The target is the HPt domain-containing protein from Monoglobus pectinilyticus.

Target sequence: MTIIEFWDELGIDKDEVSARFVGNMDLAAKCTMKYIDDNTFNELQTAMAEQNYSGIEIAAHTLKGVAGNLGFSEIQKIGQRMVDNVRANIYDSLDEDFEKLKIEQKKVCELAKQL

Starting nanobody, numbered sequentially along the chain: QVQLVETGGGLVQTGGSLRLSCKASGRINDDYVSGWFRQAPGKERDFVAKIRWSNGGTTYADSVKGRFTISRDNASNMVYLLMNNLKPEDTAVYYCAAALDLLDDLEDEEYYLYWGQGTQVTVSS

Modelled complex:
């Protein structure tokens, strides 16, 4: 699977993400594959299990940044919502958001394994 | 598009200090990491230091840790490398570079998309 086919399958804005990588498709693919092994999602999962709200904010903020740069807009959106809620001391939707995030993370990572 | 221009290179005595500057033009923001690399004559280009624009977090190569300091000024779009206690081994062309802030291991030059022209630093015995 090429990086262009990967972006097409996920409905990612190919022109925008390609421009971020200055047309370097090999680098875009390498960075997308390394996302599978990035520890940030595991850090978020640990912080959620411990109800560590400061850790949730830090991990969600990092995850949304990395996901946004790779074109994973749904992960970015959910991560941003989690950050905003923690900053506002609103915790009652975090479990629901994290369940949605797990679904999106699994979808992206399973497809990225085919690069 | 990001353009990078280094200044501040020159000749300095062993034990001396030098400050390199890198002016970034274009869209540099919280989505980026800035870094310094160096290439000694006949050597591969090596990582020196990086700084995250989002939070100011820094990483240094072991060979420069405690002697070099990377910093940024968001208002002026400037990145600095303050080099103290310089040694002849620090002689190299120094490059400012920028990458998308994607991963913790942005020490490999292959992740850097934008590069300056380089500035020569020569440390005399």
């Amino acid at each position: 699977m090429t990086i262009i086919e990967f972006w097409d399958e996920l409905g990612i804005d190919k022109d925008e993400v390609s421009a971020r990588f200055v047309g370097n498709m090999d680098l875009a693919a390498k960075c997308t594959m390394k996302y599978i092994d990035d520890n940030t999602f595991n850090e978020l999962q640990t912080a959620m299990a411990e109800q560590n709200y400061s850790g949730i904010e830090i991990a969600a903020h990092t995850l949304k940044g990395v996901a946004g740069n790779l074109g994973f807009s749904e992960i970015q959106k959910i991560g941003q919502r989690m950050v905003d809620n923690v900053r506002a001391n609103i915790y009652d939707s975090l479990d629901e958001d994290f369940e949605k995030l797990k679904i999106e993370q699994k979808k992206v990572c399973e497809l990225a394994k085919q690069l | 598009q990001v353009q990078l221009v280094e200044t501040g290179g020159g000749l300095v005595q062993t034990g001396g200090s030098l400050r390199l500057s890198c002016k970034a033009s274009g869209r540099i923001n919280d989505d980026y990491v800035s870094g310094w690399f160096r290439q000694a004559p006949g050597k591969e280009r090596d990582f020196v230091a990086k700084i995250r624009w989002s939070n100011g977090g820094t990483t240094y190569a072991d060979s420069v840790k405690g002697r070099f300091t990377i910093s940024r000024d968001n208002a002026s779009n400037m990145v600095y490398l303050l080099m103290n206690n310089l040694k002849p081994e620090d002689t190299a062309v120094y490059y400012c570079a920028a990458a998308l802030d994607l991963l913790d291991d942005l020490e490999d030059e292959e992740y850097y998309l934008y590069w300056g022209q380089g500035t020569q630093v020569t440390v005399s015995s």

All structures and binding outcomes described here were computed, not measured.

The first variant made the substitution L113Y in the nanobody's CDR3, where the leucine rested against target F21, V22 and L27. The modelled interaction became much weaker. No reliable pose emerged, but a bulky ring with a polar hydroxyl may have been a poor match for this hydrophobic patch. The starting sequence remained the working design.

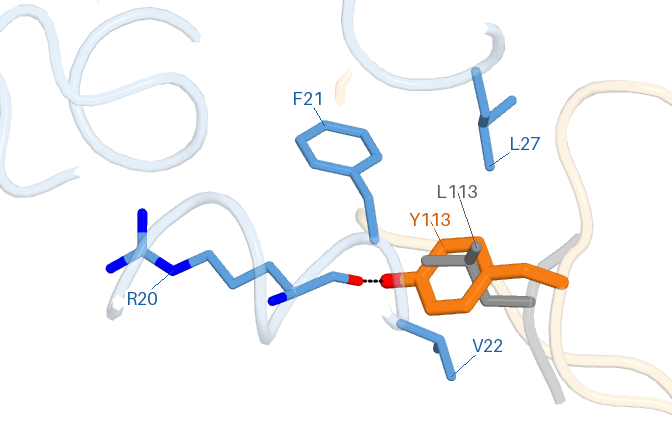
L113Y near target R20, F21, V22 and L27, with the old side chain in gray, the new one in orange and target residues in blue. The close-ups each come from a single predicted structure, whose polar contacts are dashed; a bond that most other predictions lack is treated as absent in the text.

L113P replaced the same leucine, with its contacts to target F21, V22 and L27, by proline. This weakened the modelled interaction, and the leucine stayed. The variant could not be placed with confidence. Proline has less reach and restricts the backbone, either of which could have disturbed the fit.

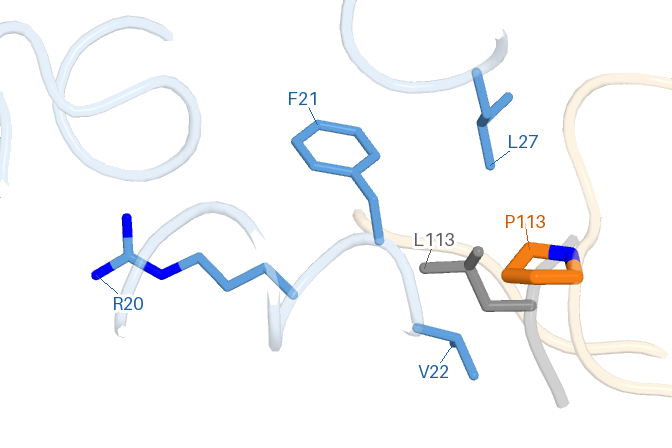
L113P beside target R20, F21, V22 and L27.

L102H altered a CDR3 leucine that lay against target F21, C31, N69 and L70. The modelled interaction was essentially unchanged, and the substitution was not kept. The histidine touched target V66 instead, while the binder's L103 lost contact with target K34. That so many contacts could go at no apparent cost suggested that leucine was not an ideal fit here.

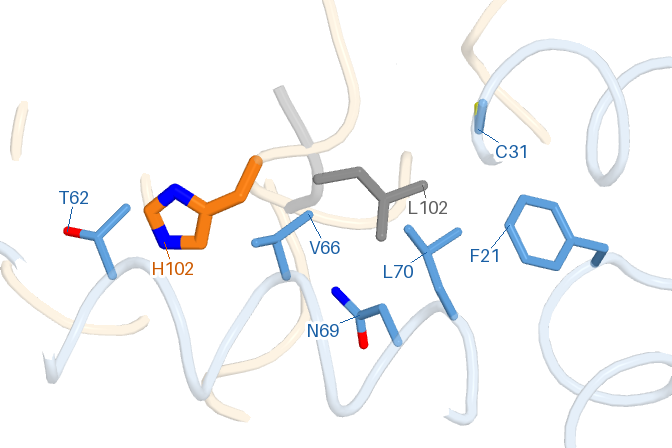
L102H among target F21, C31, T62, V66, N69 and L70.

Next door, L103E put an acid in place of a leucine that leaned on target K34. The modelled interaction weakened, so L103 was retained. Glutamate might have been expected to pair with the lysine, but no dependable pose was found. It may have given up useful packing on the lysine's hydrocarbon stem, or been repelled by nearby target D38.

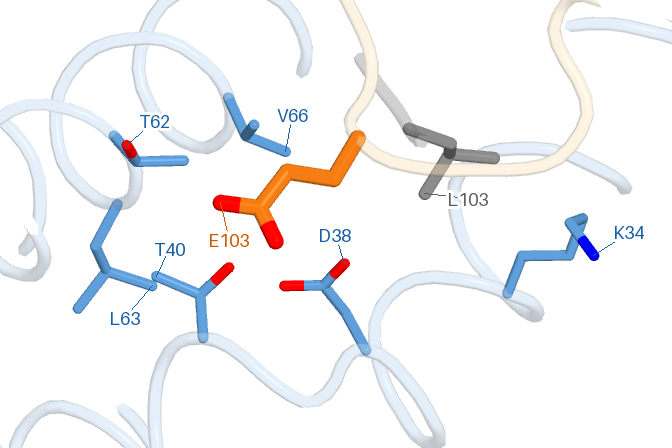
L103E, laid onto the earlier design's pose, with target K34, D38, T40, T62, L63 and V66.

Y111W enlarged the CDR3 aromatic residue that covered target L27, C31 and K34. The result was a weaker modelled interaction, and the variant was set aside. Tryptophan still met L27 and C31 but traded K34 for K30. The larger ring system probably sat less comfortably on this stretch of helix.

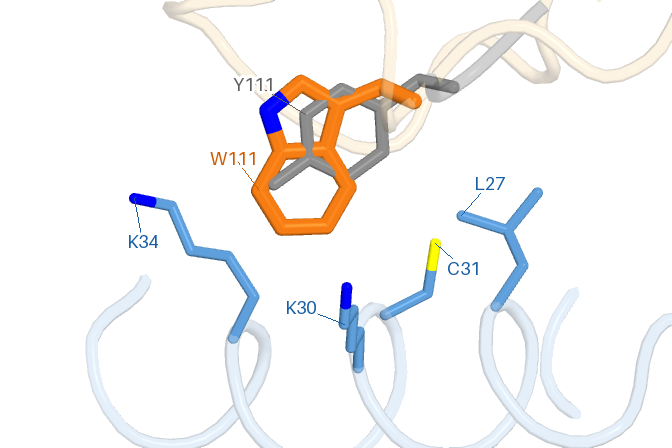
Y111W against target L27, K30, C31 and K34.

L102V shortened the leucine that contacted target F21, C31, N69 and L70. The modelled interaction grew much stronger, and this variant became the working design. Valine itself touched only C31 and L70. Elsewhere, the backbone of binder D31 gained a hydrogen bond to target N69, and binder E110 packed against target K30, although binder D104 came close to the like-charged target D38. The smaller side chain probably let the loops settle more closely onto the target.

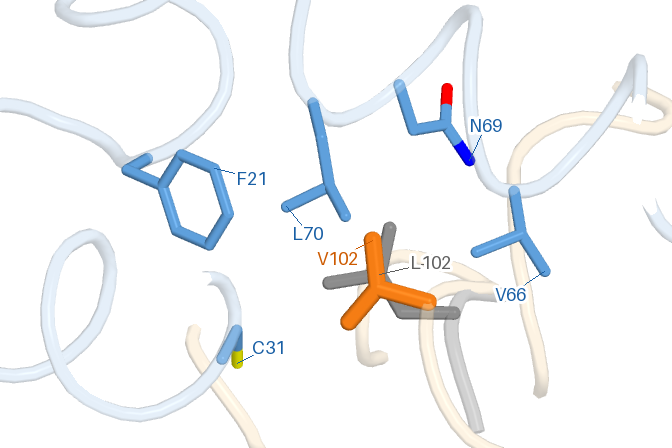
L102V with target F21, C31, V66, N69 and L70.

L100P/D101M/E110K changed three CDR3 residues together. L100 had rested on target R20 and F21, the backbone of D101 had hydrogen-bonded to target N69, and E110 had formed a salt bridge with target K30. The modelled interaction was far weaker, and none of the three was kept. No trustworthy pose was obtained. Proline could have distorted the loop, and lysine could have been repelled by K30, but the effects could not be separated.

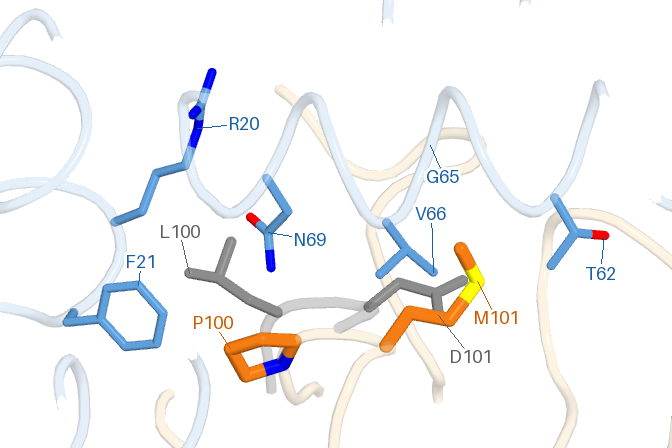
D101M and L100P near target R20, F21, T62, G65, V66 and N69.

D31P/R52F/V102I involved all three CDRs. In CDR1, D31 had packed against target N69 and bonded to it through the backbone. In CDR2, R52 had only grazed target T62, and in CDR3, V102 had touched target C31 and L70. Together the substitutions greatly weakened the modelled interaction and were discarded. Proline left N69 for target G65, and F52 found no lasting partner. Isoleucine reached target F21, C31, N69 and L70, as the original leucine had, while binder Y111 lost target C31. Renewed crowding at 102 and the lost bond to N69 were both plausible causes.

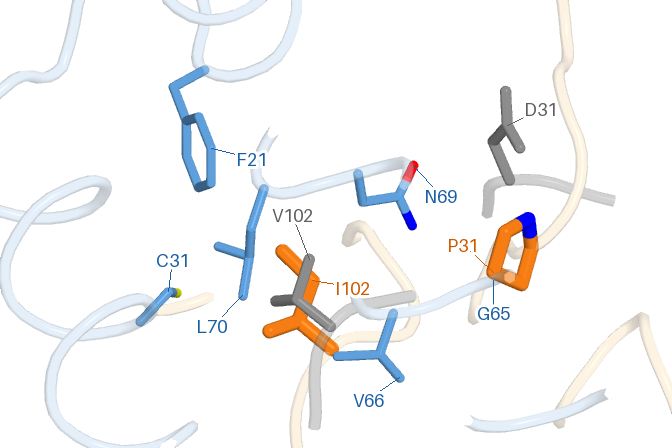
V102I and D31P with target F21, C31, G65, V66, N69 and L70.

D31S/L100W/D104N replaced the aspartate on target N69, the leucine on target R20 and F21, and the CDR3 aspartate near target D38. The modelled interaction came out weaker, leaving the working design as it was. Serine kept the backbone bond to N69 but not the packing. Tryptophan bonded to the backbone of R20 and touched R20 and N69, but no longer F21, and binder Y114 lost target V22. N104 lay against D38 and made a backbone hydrogen bond to it. The lost hydrophobic contacts may have outweighed the new polar ones.

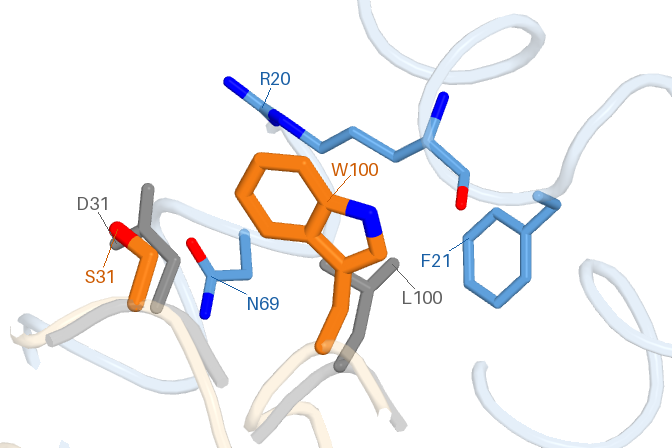
L100W and D31S beside target R20, F21 and N69.

R52S, on its own, shortened the CDR2 arginine that just brushed target T62. The modelled interaction weakened sharply, so the arginine stayed. Serine made no persistent contact with the target, but so small a loss did not explain so large an effect. R52 may have supported the nanobody's own loops or contributed through its charge.

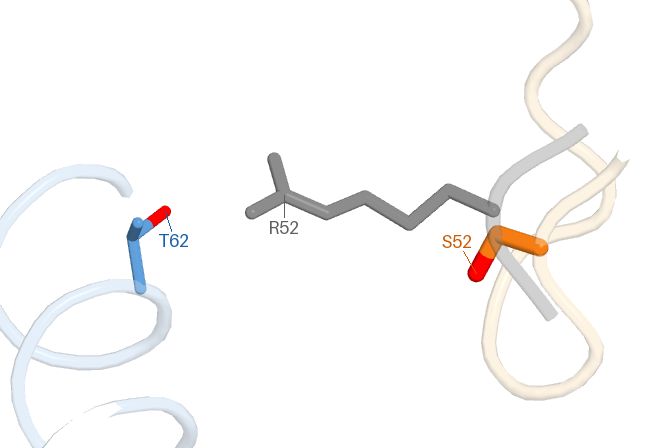
R52S with target T62.

R52Y/V102L/Y111A changed that arginine near target T62, the valine on target C31 and L70, and the tyrosine spanning target L27, K30, C31 and K34. A much weaker modelled interaction followed, and the variant was dropped. The nanobody shifted on the target. Y52 had no stable contact, L102 met F21, C31 and V66, and A111 hardly reached L27. Binder L103 and D104 picked up target K30 and K34, respectively, but binder D31 and D101 both lost hold of target N69. Removing R52 and having leucine at 102 had each been unfavorable alone, so the missing ring could not be singled out.

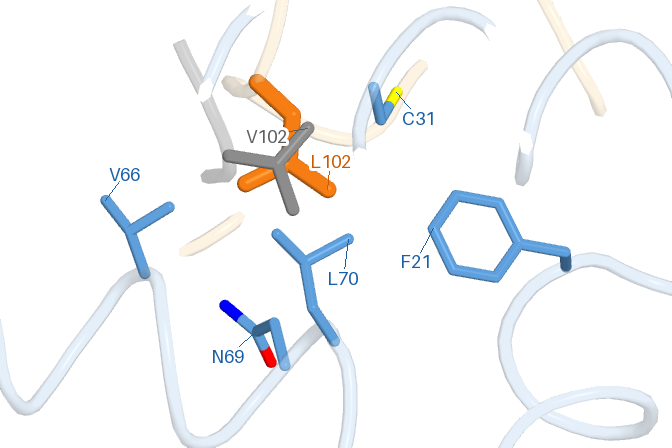
V102L with target F21, C31, V66, N69 and L70.

D31R reversed the charge of the CDR1 residue that packed against target N69 and bonded to it through the backbone. The modelled interaction strengthened, and R31 joined V102 in the working design. Arginine preserved both contacts, added a further hydrogen bond to N69 and lay against target R20. Its length and hydrogen-bond donors apparently made up for approaching another positive charge.

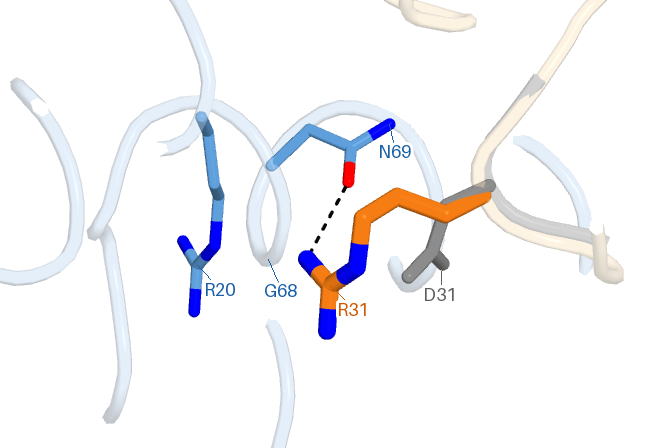
D31R near target R20, G68 and N69.

V102L/Y111L/L113I exchanged three hydrophobic CDR3 residues. In the working design, V102 touched target C31, N69 and L70, Y111 covered target L27, K30, C31 and K34, and L113 met target F21, V22 and L27. The modelled interaction was much weaker, and these substitutions were not carried forward. L102 added F21, and I113 kept the same partners, but L111 held only the two lysines. Binder L103 reached target D38 and binder D105 paired with K34, while R31 stopped packing on target R20. Extra bulk at 102 probably contributed, as may the loss of the ring at 111.

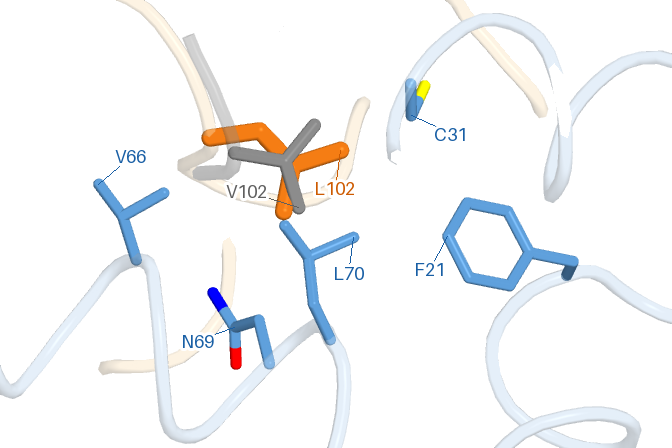
V102L among target F21, C31, V66, N69 and L70.

V102F placed an aromatic ring where valine had contacted target C31, N69 and L70. The modelled interaction again became far weaker, and valine was retained. Despite its size, phenylalanine touched only C31 and L70. Binder L103 gained target D38, while binder L113 lost target V22. The ring likely pushed the loop out of its preferred position.

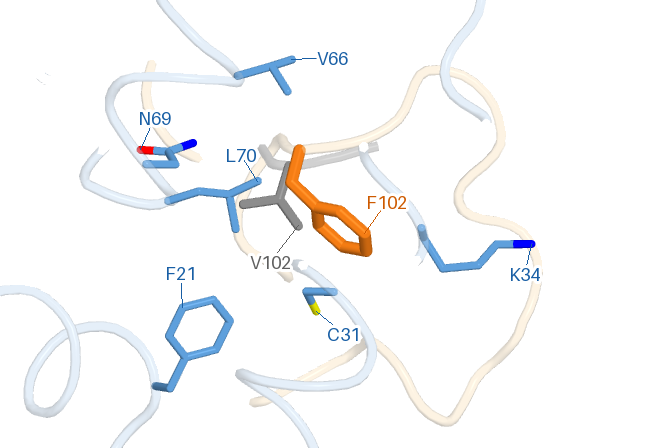
V102F with target F21, C31, K34, V66, N69 and L70.

In L103M/D104N/Y111F, the replaced leucine had leaned on target K34, the aspartate had made a backbone hydrogen bond to target D38, and the tyrosine had covered target L27, K30, C31 and K34. The modelled interaction got stronger, and all three entered the working design. Methionine reached C31 as well as K34. Asparagine kept the bond to D38, removed a negative charge beside it and added hydrogen bonds to target N39 and T40. Phenylalanine held L27, C31 and K34. Binder R31 no longer packed on target R20, nor L113 on target V22. Better packing and polar complementarity may both have helped, but no single substitution could be credited, and D104N had also appeared in a variant predicted to be weaker.

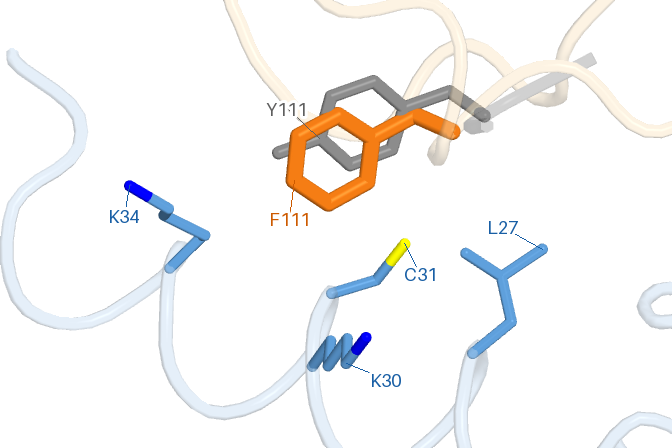
Y111F against target L27, K30, C31 and K34.

L100F swapped the leucine on target R20 and F21 for phenylalanine. This made the modelled interaction much weaker, and the leucine stayed. The ring touched R20 but not F21. Binder F111 gained target K30, but N104 lost its bond to target N39 and Y114 lost target V22. Tryptophan at 100 had also been accompanied by the loss of F21 and V22, suggesting that large rings displace this part of CDR3.

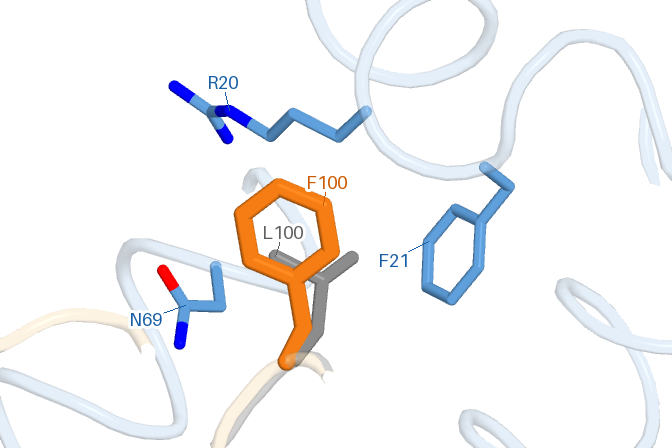
L100F beside target R20, F21 and N69.

The best design overall carried D31R/L102V/L103M/D104N/Y111F. Its modelled interaction was much stronger than that of the starting nanobody, and its interface was predicted with confidence.

Final sequence: QVQLVETGGGLVQTGGSLRLSCKASGRINDRYVSGWFRQAPGKERDFVAKIRWSNGGTTYADSVKGRFTISRDNASNMVYLLMNNLKPEDTAVYYCAAALDVMNDLEDEEFYLYWGQGTQVTVSS

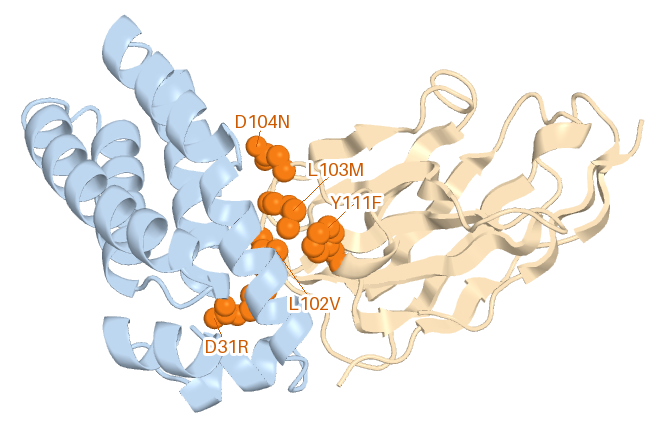
The final complex, with the target in pale blue, the nanobody in pale orange and the side chains that differ from the start as orange spheres.

For this target, the predictions favored a CDR3 with closely fitted hydrophobic side chains on the largely helical surface formed by target F21, V22, L27, C31 and L70. The clearest preference was for a small valine at binder position 102, against target C31 and L70. Leucine suited binder positions 100 and 113, both on target F21, with Y114 covering target V22. A single aromatic ring suited 111, and an uncharged, greasy side chain suited 103, both beside target K34.

Around that core, the favored design held target N69 with binder R31 and the backbone of D101, and paired binder E110 with target K30. It also offered a neutral N104 to target D38, N39 and T40, although N104, M103 and F111 were favored only as a set. The predictions argued against large rings at binder positions 100, 102 and 113, tryptophan at 111, proline at 113 and glutamate at 103. They also favored keeping binder R52, which hardly touched the target, yet every variant without it had a much weaker modelled interaction.